User: The target is the ribosomal silencing factor RsfS from Gammaproteobacteria, and the binder is a 94-residue minibinder.
Target sequence: MNSYLRTANNPASHVIETLNDLKAQDVRTLDVSQQSSFTDFMVISTGSSTRHVSAIVDAIVLSAKHRGARVLGVEGQKAAEWVLIDLGDVVVHVMQRTAREFYDLERLWGMGANQQQAV
Starting binder sequence, our first template: DDFIEEFEEILEELLDDEDEDDSEEIREYKRLLKIGAEILFGFVLRRLEYYKEEYGDDDDDEDEEKYIEKAEKEMKRIKNQVKNLLKDYKKLLQ

In silico complex, binder last:
């Protein structure tokens, strides 16, 4: 299977690769195109510490810019407990475990969605 | 507009509850609720700024109206979920 073709057909694939390279935990991809008016995919992941979350966020932003993708916004980066990266067609959440468990985002956005498993 | 005011009221309600002898569990709940509300609300507001810059104030009415409608739907979704978490928080106070 040619990875370039999979990348072209799945806008979240580069994010997922970056998350896996940096050993983010519990990576989930949700197709939210029927439930959210702003984006098509949400990629949710967990970082083990403030430093780990920050490193993941920096890598995702750098990778997006290298690909020519726009980074529309980054929320929560200062505290790095939960960071939202808005890439347009993909929104990425990088969260420490406590925030991930409190704000069960799969429940918020996933009801009735076509879910895709990551990795 | 209305969503901004409602968000600010939610945040002020969370801050005003500090008079009680809150347990560590309740303090952590409030902290996490505030963090998530600010992040999700900030996401929608920043998208509004992006689309406003992309389309401008004098763009076609059709595109601007559809974008505003999208933002209102997303704000309502976020507001409803924060209200549900506030409801669970009030159960903890009992």
């Amino acid at each position: 299977m040619n990875s370039y073709l999979r990348t072209a057909n799945n806008p979240a694939s580069h994010v997922i690769e970056t998350l896996n390279d940096l050993k983010a935990q519990d990576v989930r991809t949700l197709d939210v195109s029927q439930q959210s008016s702003f984006t098509d995919f949400m990629v949710i992941s967990t970082g083990s510490s403030t430093r780990h979350v920050s490193a993941i966020v920096d890598a995702i932003v750098l990778s997006a810019k290298h690909r020519g993708a726009r980074v529309l916004g980054v929320e929560g980066q200062k505290a790095a407990e939960w960071v939202l990266i808005d890439l347009g067609d993909v929104v990425v959440h990088v969260m420490q475990r406590t925030a991930r468990e409190f704000y069960d985002l799969e429940r918020l956005w996933g009801m009735g969605a076509n879910q895709q498993q990551a990795v | 507009d209305d969503f901004i005011e409602e968000f600010e009221e939610i945040l002020e309600e969370l801050l005003d509850d500090e008079d009680e002898d809150d347990s560590e569990e309740i303090r952590e709940y409030k902290r996490l609720l505030k963090i998530g509300a600010e992040i999700l609300f900030g996401f929608v507001l920043r998208r509004l700024e992006y689309y406003k810059e992309e389309y401008g104030d004098d763009d076609d009415d059709e595109d601007e109206e559809k974008y505003i409608e999208k933002a209102e739907k997303e704000m309502k979704r976020i507001k409803n979920q924060v209200k549900n978490l506030l409801k669970d928080y009030k159960k903890l106070l009992q």
Structures and binding effects alike are computed here, not measured. Round 1 is F43V, on binder helix 2. What does F43 do, and what follows from the change?

Model: F43 lies against target F38, L84, D86 and V91. With F43V, the binder is predicted to bind more weakly, so the template stays as it is. V43 still reaches target L84 and D86 but loses F38 and V91. The likely reason is size: valine is smaller than phenylalanine and has no aromatic ring, so it covers less of this largely greasy patch.

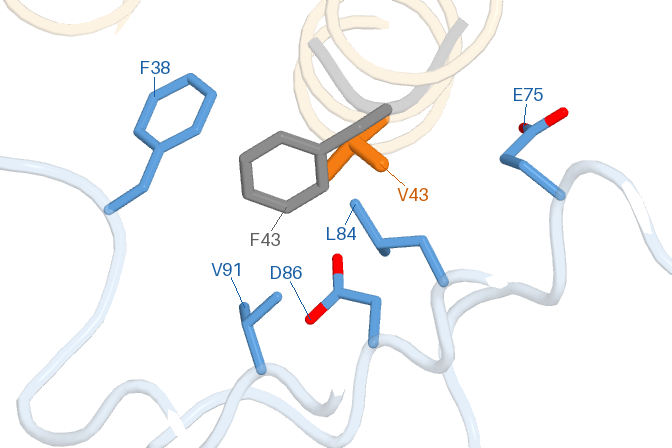
Close-up of F43V, with the old side chain in gray, the new one in orange and target residues F38, E75, L84, D86 and V91 in blue. Only one of the repeated predictions is pictured each time, with dashes for its possible hydrogen bonds; only those that persist from model to model count as bonds in the text.

User: Round 2 is L32I, also on helix 2. Both residues are greasy and the same size. What does L32 touch, and does the swap matter?

Model: L32 rests on target A99 and F102. The change is expected to enhance affinity by a large margin, and the design with I32 becomes the template. I32 keeps both contacts and adds target T98. Since size and greasiness are matched, the branched shape of isoleucine probably suits this spot better, though one extra neighbor hardly accounts for so large an effect.

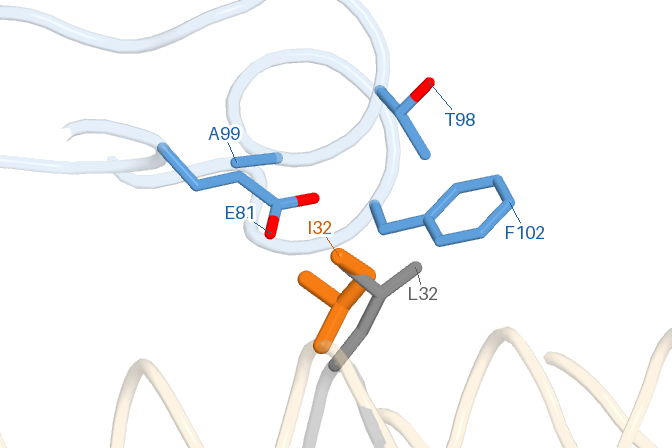
Close-up of L32I, with target residues E81, T98, A99 and F102.

User: Round 3 changes E24D, near the start of helix 2. Is E24 at the interface?

Model: Not in any steady way: E24 has no lasting contact with the target. E24D leaves predicted affinity about where it was, and the template is kept. D24 has no steady target contact either. The change also preserves the negative charge, so a flat result is unsurprising.

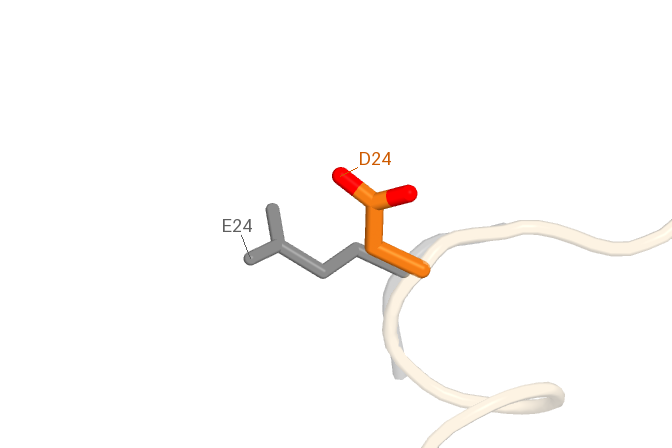
Close-up of E24D, where no target residue is close enough to be drawn.

User: Round 4 combines Y29F/E74D/Q81D, the first on helix 2 and the others on helix 3. What are the old residues doing?

Model: Y29 sits against target F102 and hydrogen-bonds to its backbone. E74 touches target F38, while Q81 hydrogen-bonds to target Y103 and contacts L108. Together the changes are predicted to destabilize the complex strongly, so the template stands. F29 keeps only a faint contact with F102, D74 gains a hydrogen bond to target S37, and D81 has no steady partner. Lost polar and packing contacts probably contribute, but the round can't say which change costs most.

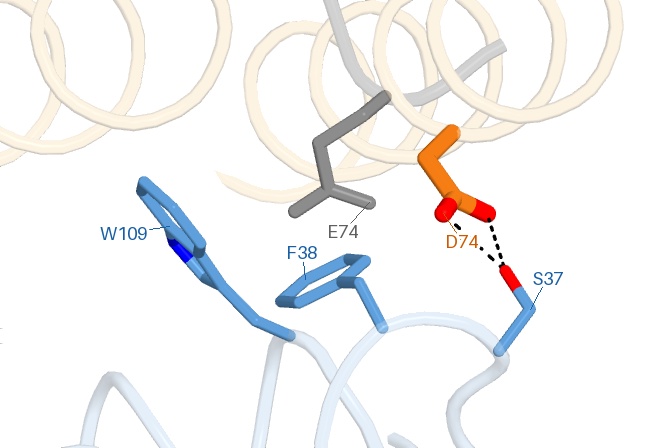
Close-up of E74D, with target residues S37, F38 and W109.

User: Round 5 is Y29F/I39L/R46T, all on helix 2. Y29 we have met; what about the other two?

Model: I39 nestles among target E75, G76, W82 and L84, and R46 forms a salt bridge with target E75. The modelled interface deteriorates with this trio, and the template is unchanged. F29 still touches target F102 but has no hydrogen bond, L39 loses G76, and T46 hydrogen-bonds to E75 in place of the salt bridge. Losing the positive charge opposite E75 may well hurt, but the three effects are not separated.

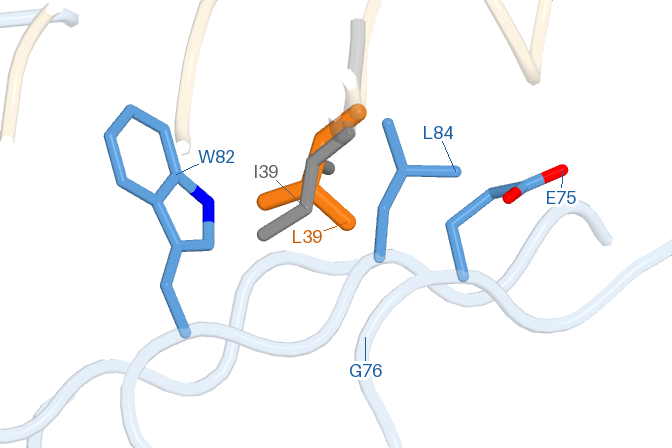
Close-up of I39L, with target residues E75, G76, W82 and L84.

User: Round 6 is E28V/R31K/R77S: two positions on helix 2, then one on helix 3. What do they start with?

Model: E28 sits near target E81, a like charge. R31 makes a salt bridge with that same E81. R77 contacts target W109 and hydrogen-bonds to the backbone of Q35. The combination is predicted to bind more weakly, so it is not carried forward. None of the three new residues holds a steady target contact, and I32 lets go of target A99. Relieving the repulsion at position 28 evidently doesn't make up for the rest; the lost arginine contacts are a plausible cause.

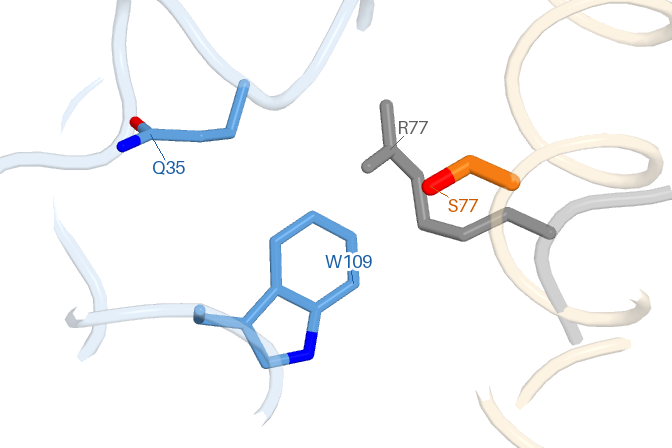
Close-up of R77S, with target residues Q35 and W109.

User: Round 7 is I10E/R77K/Q81D. Position 10 is on helix 1; the others are on helix 3. Does I10 touch the target?

Model: No, I10 has no steady target contact. R77 and Q81 have the roles already described: R77 with target W109 and the Q35 backbone, Q81 with target Y103 and L108. This set is predicted to stabilize the complex, and the template now carries E10, K77 and D81 along with I32. E10 remains clear of the target. K77 keeps W109 and hydrogen-bonds to the backbone of L108 instead of Q35, while D81 keeps L108 but loses the hydrogen bond to Y103. These contacts don't explain the gain, and no single change can claim it.

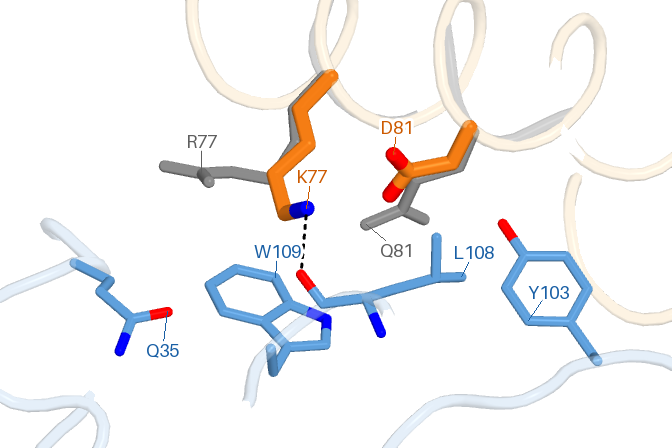
Close-up of R77K and Q81D, with target residues Q35, Y103, L108 and W109.

User: Round 8 tries Y29F by itself on the new template. Y29 still has its contact and hydrogen bond at target F102. What does removing the hydroxyl do?

Model: Predicted affinity is essentially unchanged, so Y29 stays in the template. F29 still lies on target F102 without the hydrogen bond, and E74 loses its contact with target W109. The aromatic ring probably supplies most of what this position offers. That makes Y29F an unlikely main culprit in rounds 4 and 5, though those used an earlier template.

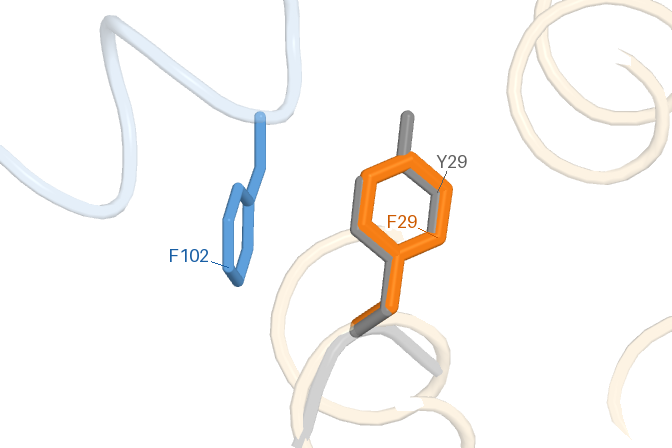
Close-up of Y29F, with target residue F102.

User: Round 9 is D81L on helix 3, trading a charge for a greasy side chain. D81 touches target L108. What happens?

Model: The binder is predicted to bind much more weakly, and D81 stays. Yet L81 touches both target Y103 and L108, I32 also reaches Y103, and the backbones of L33 and A37 hydrogen-bond to Y103. On the other side, L40 loses Y103 and E74 loses W109. The contacts don't explain so large a drop. The useful warning is that more greasy contact need not mean better predicted binding.

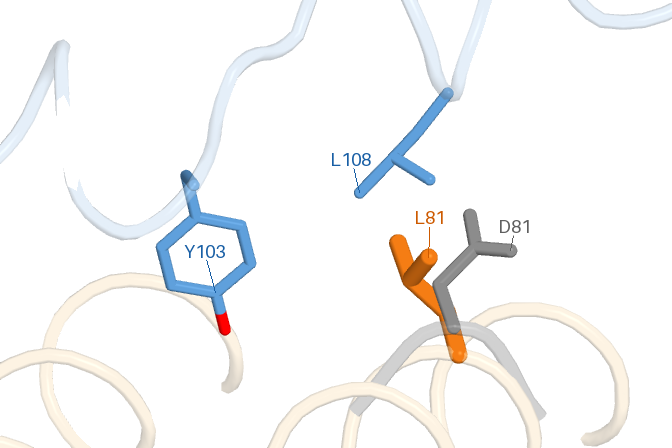
Close-up of D81L, with target residues Y103 and L108.

User: Round 10 is I39K/E74Q/K77R. What does each residue contribute in the current template?

Model: I39 fills the spot beside target E75, G76, W82 and L84. E74 touches target F38 and W109, and K77 contacts W109 and hydrogen-bonds to the backbone of L108. The trio is expected to reduce affinity severely, leaving the template in place. K39 retains E75 and W82 but loses G76 and L84, Q74 loses W109, and R77 has only weak, fleeting contacts. Placing a charge where a greasy side chain met W82 and L84 is a likely problem, though its share is not isolated.

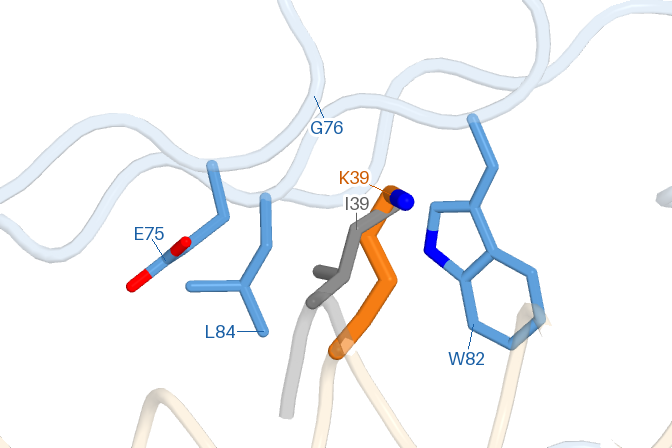
Close-up of I39K, with target residues E75, G76, W82 and L84.

User: Round 11 is N84E on helix 3. N84 has no steady target contact, so could a negative charge find something?

Model: It finds a partner, but predicted affinity barely moves, and N84 is retained. E84 forms a salt bridge with target R107. Meanwhile E74 gains hydrogen bonds to target S36 and the backbone of S37 but loses W109. Opposite charges explain the new pairing; the contacts don't show why it brings no clear benefit.

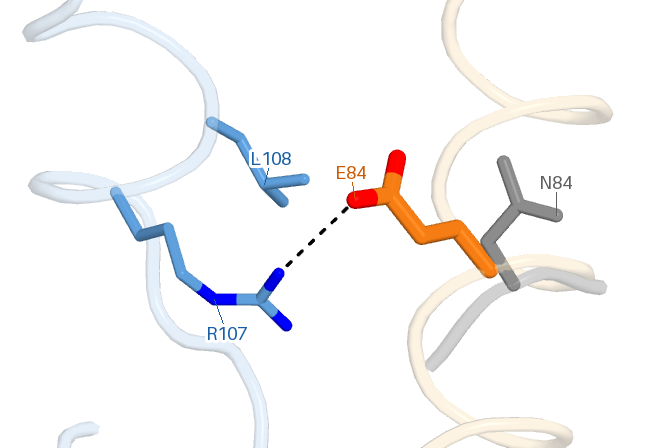
Close-up of N84E, with target residues R107 and L108.

User: Round 12 is F43A/K77F/L85S. F43 and K77 are familiar. What does L85, on helix 3, do?

Model: L85 touches target Y103 and L108. F43 still covers target F38, L84, D86 and V91, and K77 still works at L108 and W109. The combined change is predicted to destabilize the complex strongly, so the template remains. A43 keeps only L84, F77 touches L108 and W109 without the hydrogen bond, and S85 loses L108. Shrinking F43 and making position 85 small and polar both remove greasy surface, a likely cause that fits the weaker result for F43V.

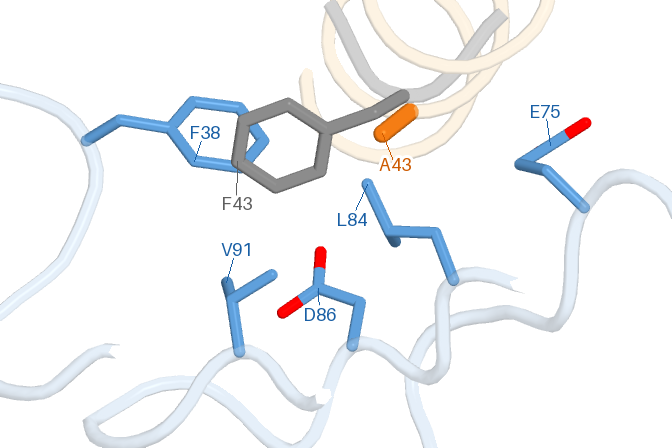
Close-up of F43A, with target residues F38, E75, L84, D86 and V91.

User: Round 13 is L33F/Y50E/A71I, the first two on helix 2 and the third on helix 3. What are the originals touching?

Model: L33 rests on target Y103. Y50 contacts target R70 and L72 and hydrogen-bonds to R70, while A71 has only a marginal contact with target F38. The modelled interface deteriorates sharply, and nothing is carried forward. F33 keeps Y103, E50 gains a salt bridge with R70 but loses L72, and I71 sits more firmly on F38. Elsewhere, Y29 loses its hydrogen bond and K70 loses F38. Added bulk at 33 and 71 may disturb the fit, but the round doesn't identify the cause.

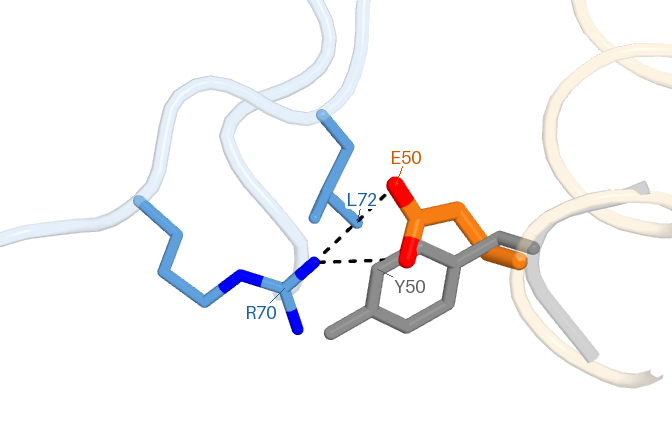
Close-up of Y50E, with target residues R70 and L72.

User: Round 14 is V44I on helix 2, a slightly larger greasy residue. V44 touches target F38. Does the extra size help?

Model: Predicted binding is about the same, so V44 stays. I44 actually has a weaker contact with F38, while E74 gains a hydrogen bond to the backbone of target S37 and loses W109. Both residues are greasy and close in size, which probably explains the small effect.

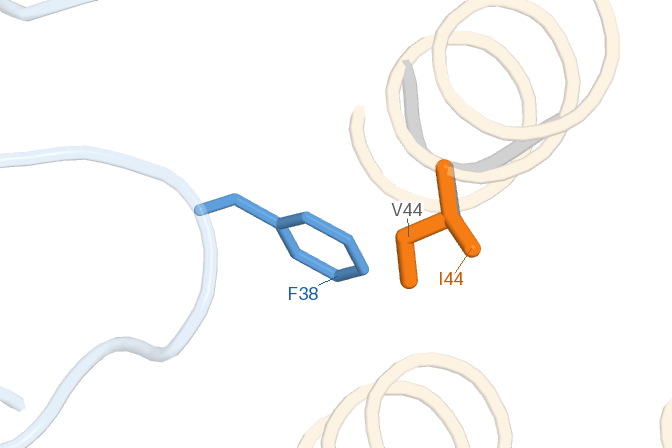
Close-up of V44I, with target residue F38.

User: Round 15 is I35T, also on helix 2. I35 lies against target W82. Can a smaller, more polar residue stand in?

Model: It appears so: predicted affinity holds roughly level, and the template keeps I35. T35 gives up W82 for a slight contact with target E81. E74 gains hydrogen bonds to target S36 and the S37 backbone but loses W109. The I35 contact with W82 probably contributes little by itself.

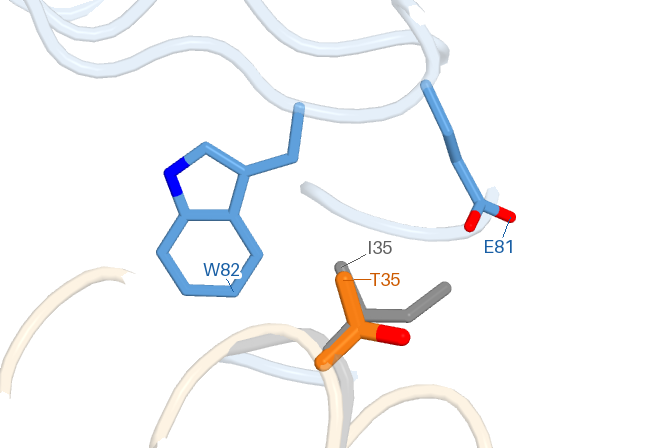
Close-up of I35T, with target residues E81 and W82.

User: Round 16 is K70R on helix 3, one positive residue for another. K70 touches target S37 and F38. What changes?

Model: Very little: the predicted strength of binding is comparable, and K70 is kept. R70 on the binder touches the same two target residues, though E74 loses W109. Matching charge and preserved contacts fit the flat result.

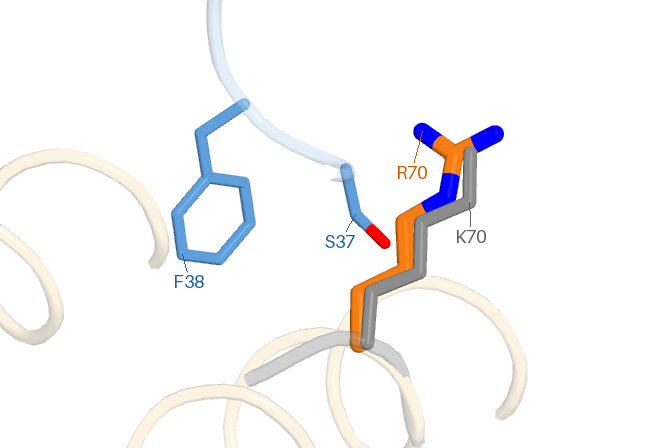
Close-up of K70R, with target residues S37 and F38.

User: Which design is best overall, then?

Model: The round 7 template, which differs from the start by L32I, I10E, R77K and Q81D. It is predicted to bind far more tightly than the starting design.
Final binder sequence: DDFIEEFEEELEELLDDEDEDDSEEIREYKRILKIGAEILFGFVLRRLEYYKEEYGDDDDDEDEEKYIEKAEKEMKKIKNDVKNLLKDYKKLLQ

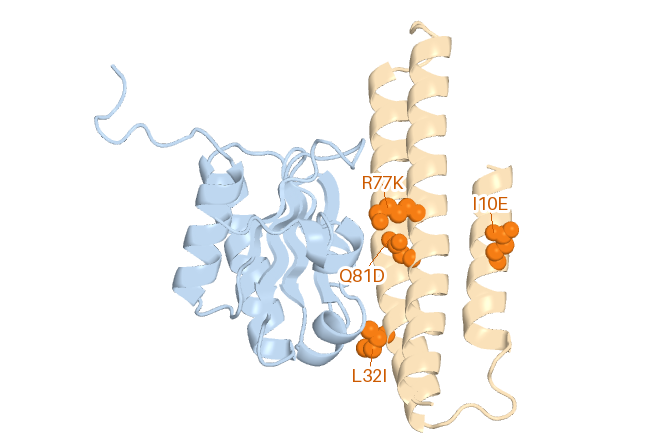
The whole final complex, with the target in pale blue, the binder in pale orange and the side chains that differ from the start as orange spheres.

User: So what does this target want from a binder?

Model: The predictions favor a greasy helix 2 face flanked by well-placed charges. Position 43 wants a large aromatic side chain against target F38, L84, D86 and V91: valine alone weakens predicted binding, and alanine appears in a much weaker combination. Position 32 favors isoleucine over leucine beside target T98, A99 and F102. At 39, isoleucine suits the patch around target W82 and L84; leucine and lysine there both come in weaker combinations, so their own costs remain uncertain.

Positive residues at 31, 46 and 47 face target E81, E75 and D86. Keeping arginine at 31 and 46 is prudent, since R31K and R46T occur only in weaker groups; R47 is untested.

On helix 3, lysine at 77 and aspartate at 81 belong to the best design, but their separate benefits are unproven. Leucine at 81 is best avoided. Glutamate at 74 and leucine at 85 are sensible to keep, as their replacements appear only in much weaker combinations. The same caution covers L33, Y50 and A71.

Other positions look forgiving: E24D, Y29F, I35T, V44I, K70R and N84E each leave predicted affinity nearly level. The broader lesson is to protect the aromatic and greasy core, match charges to the target, and not assume that an added contact, even a salt bridge, improves binding.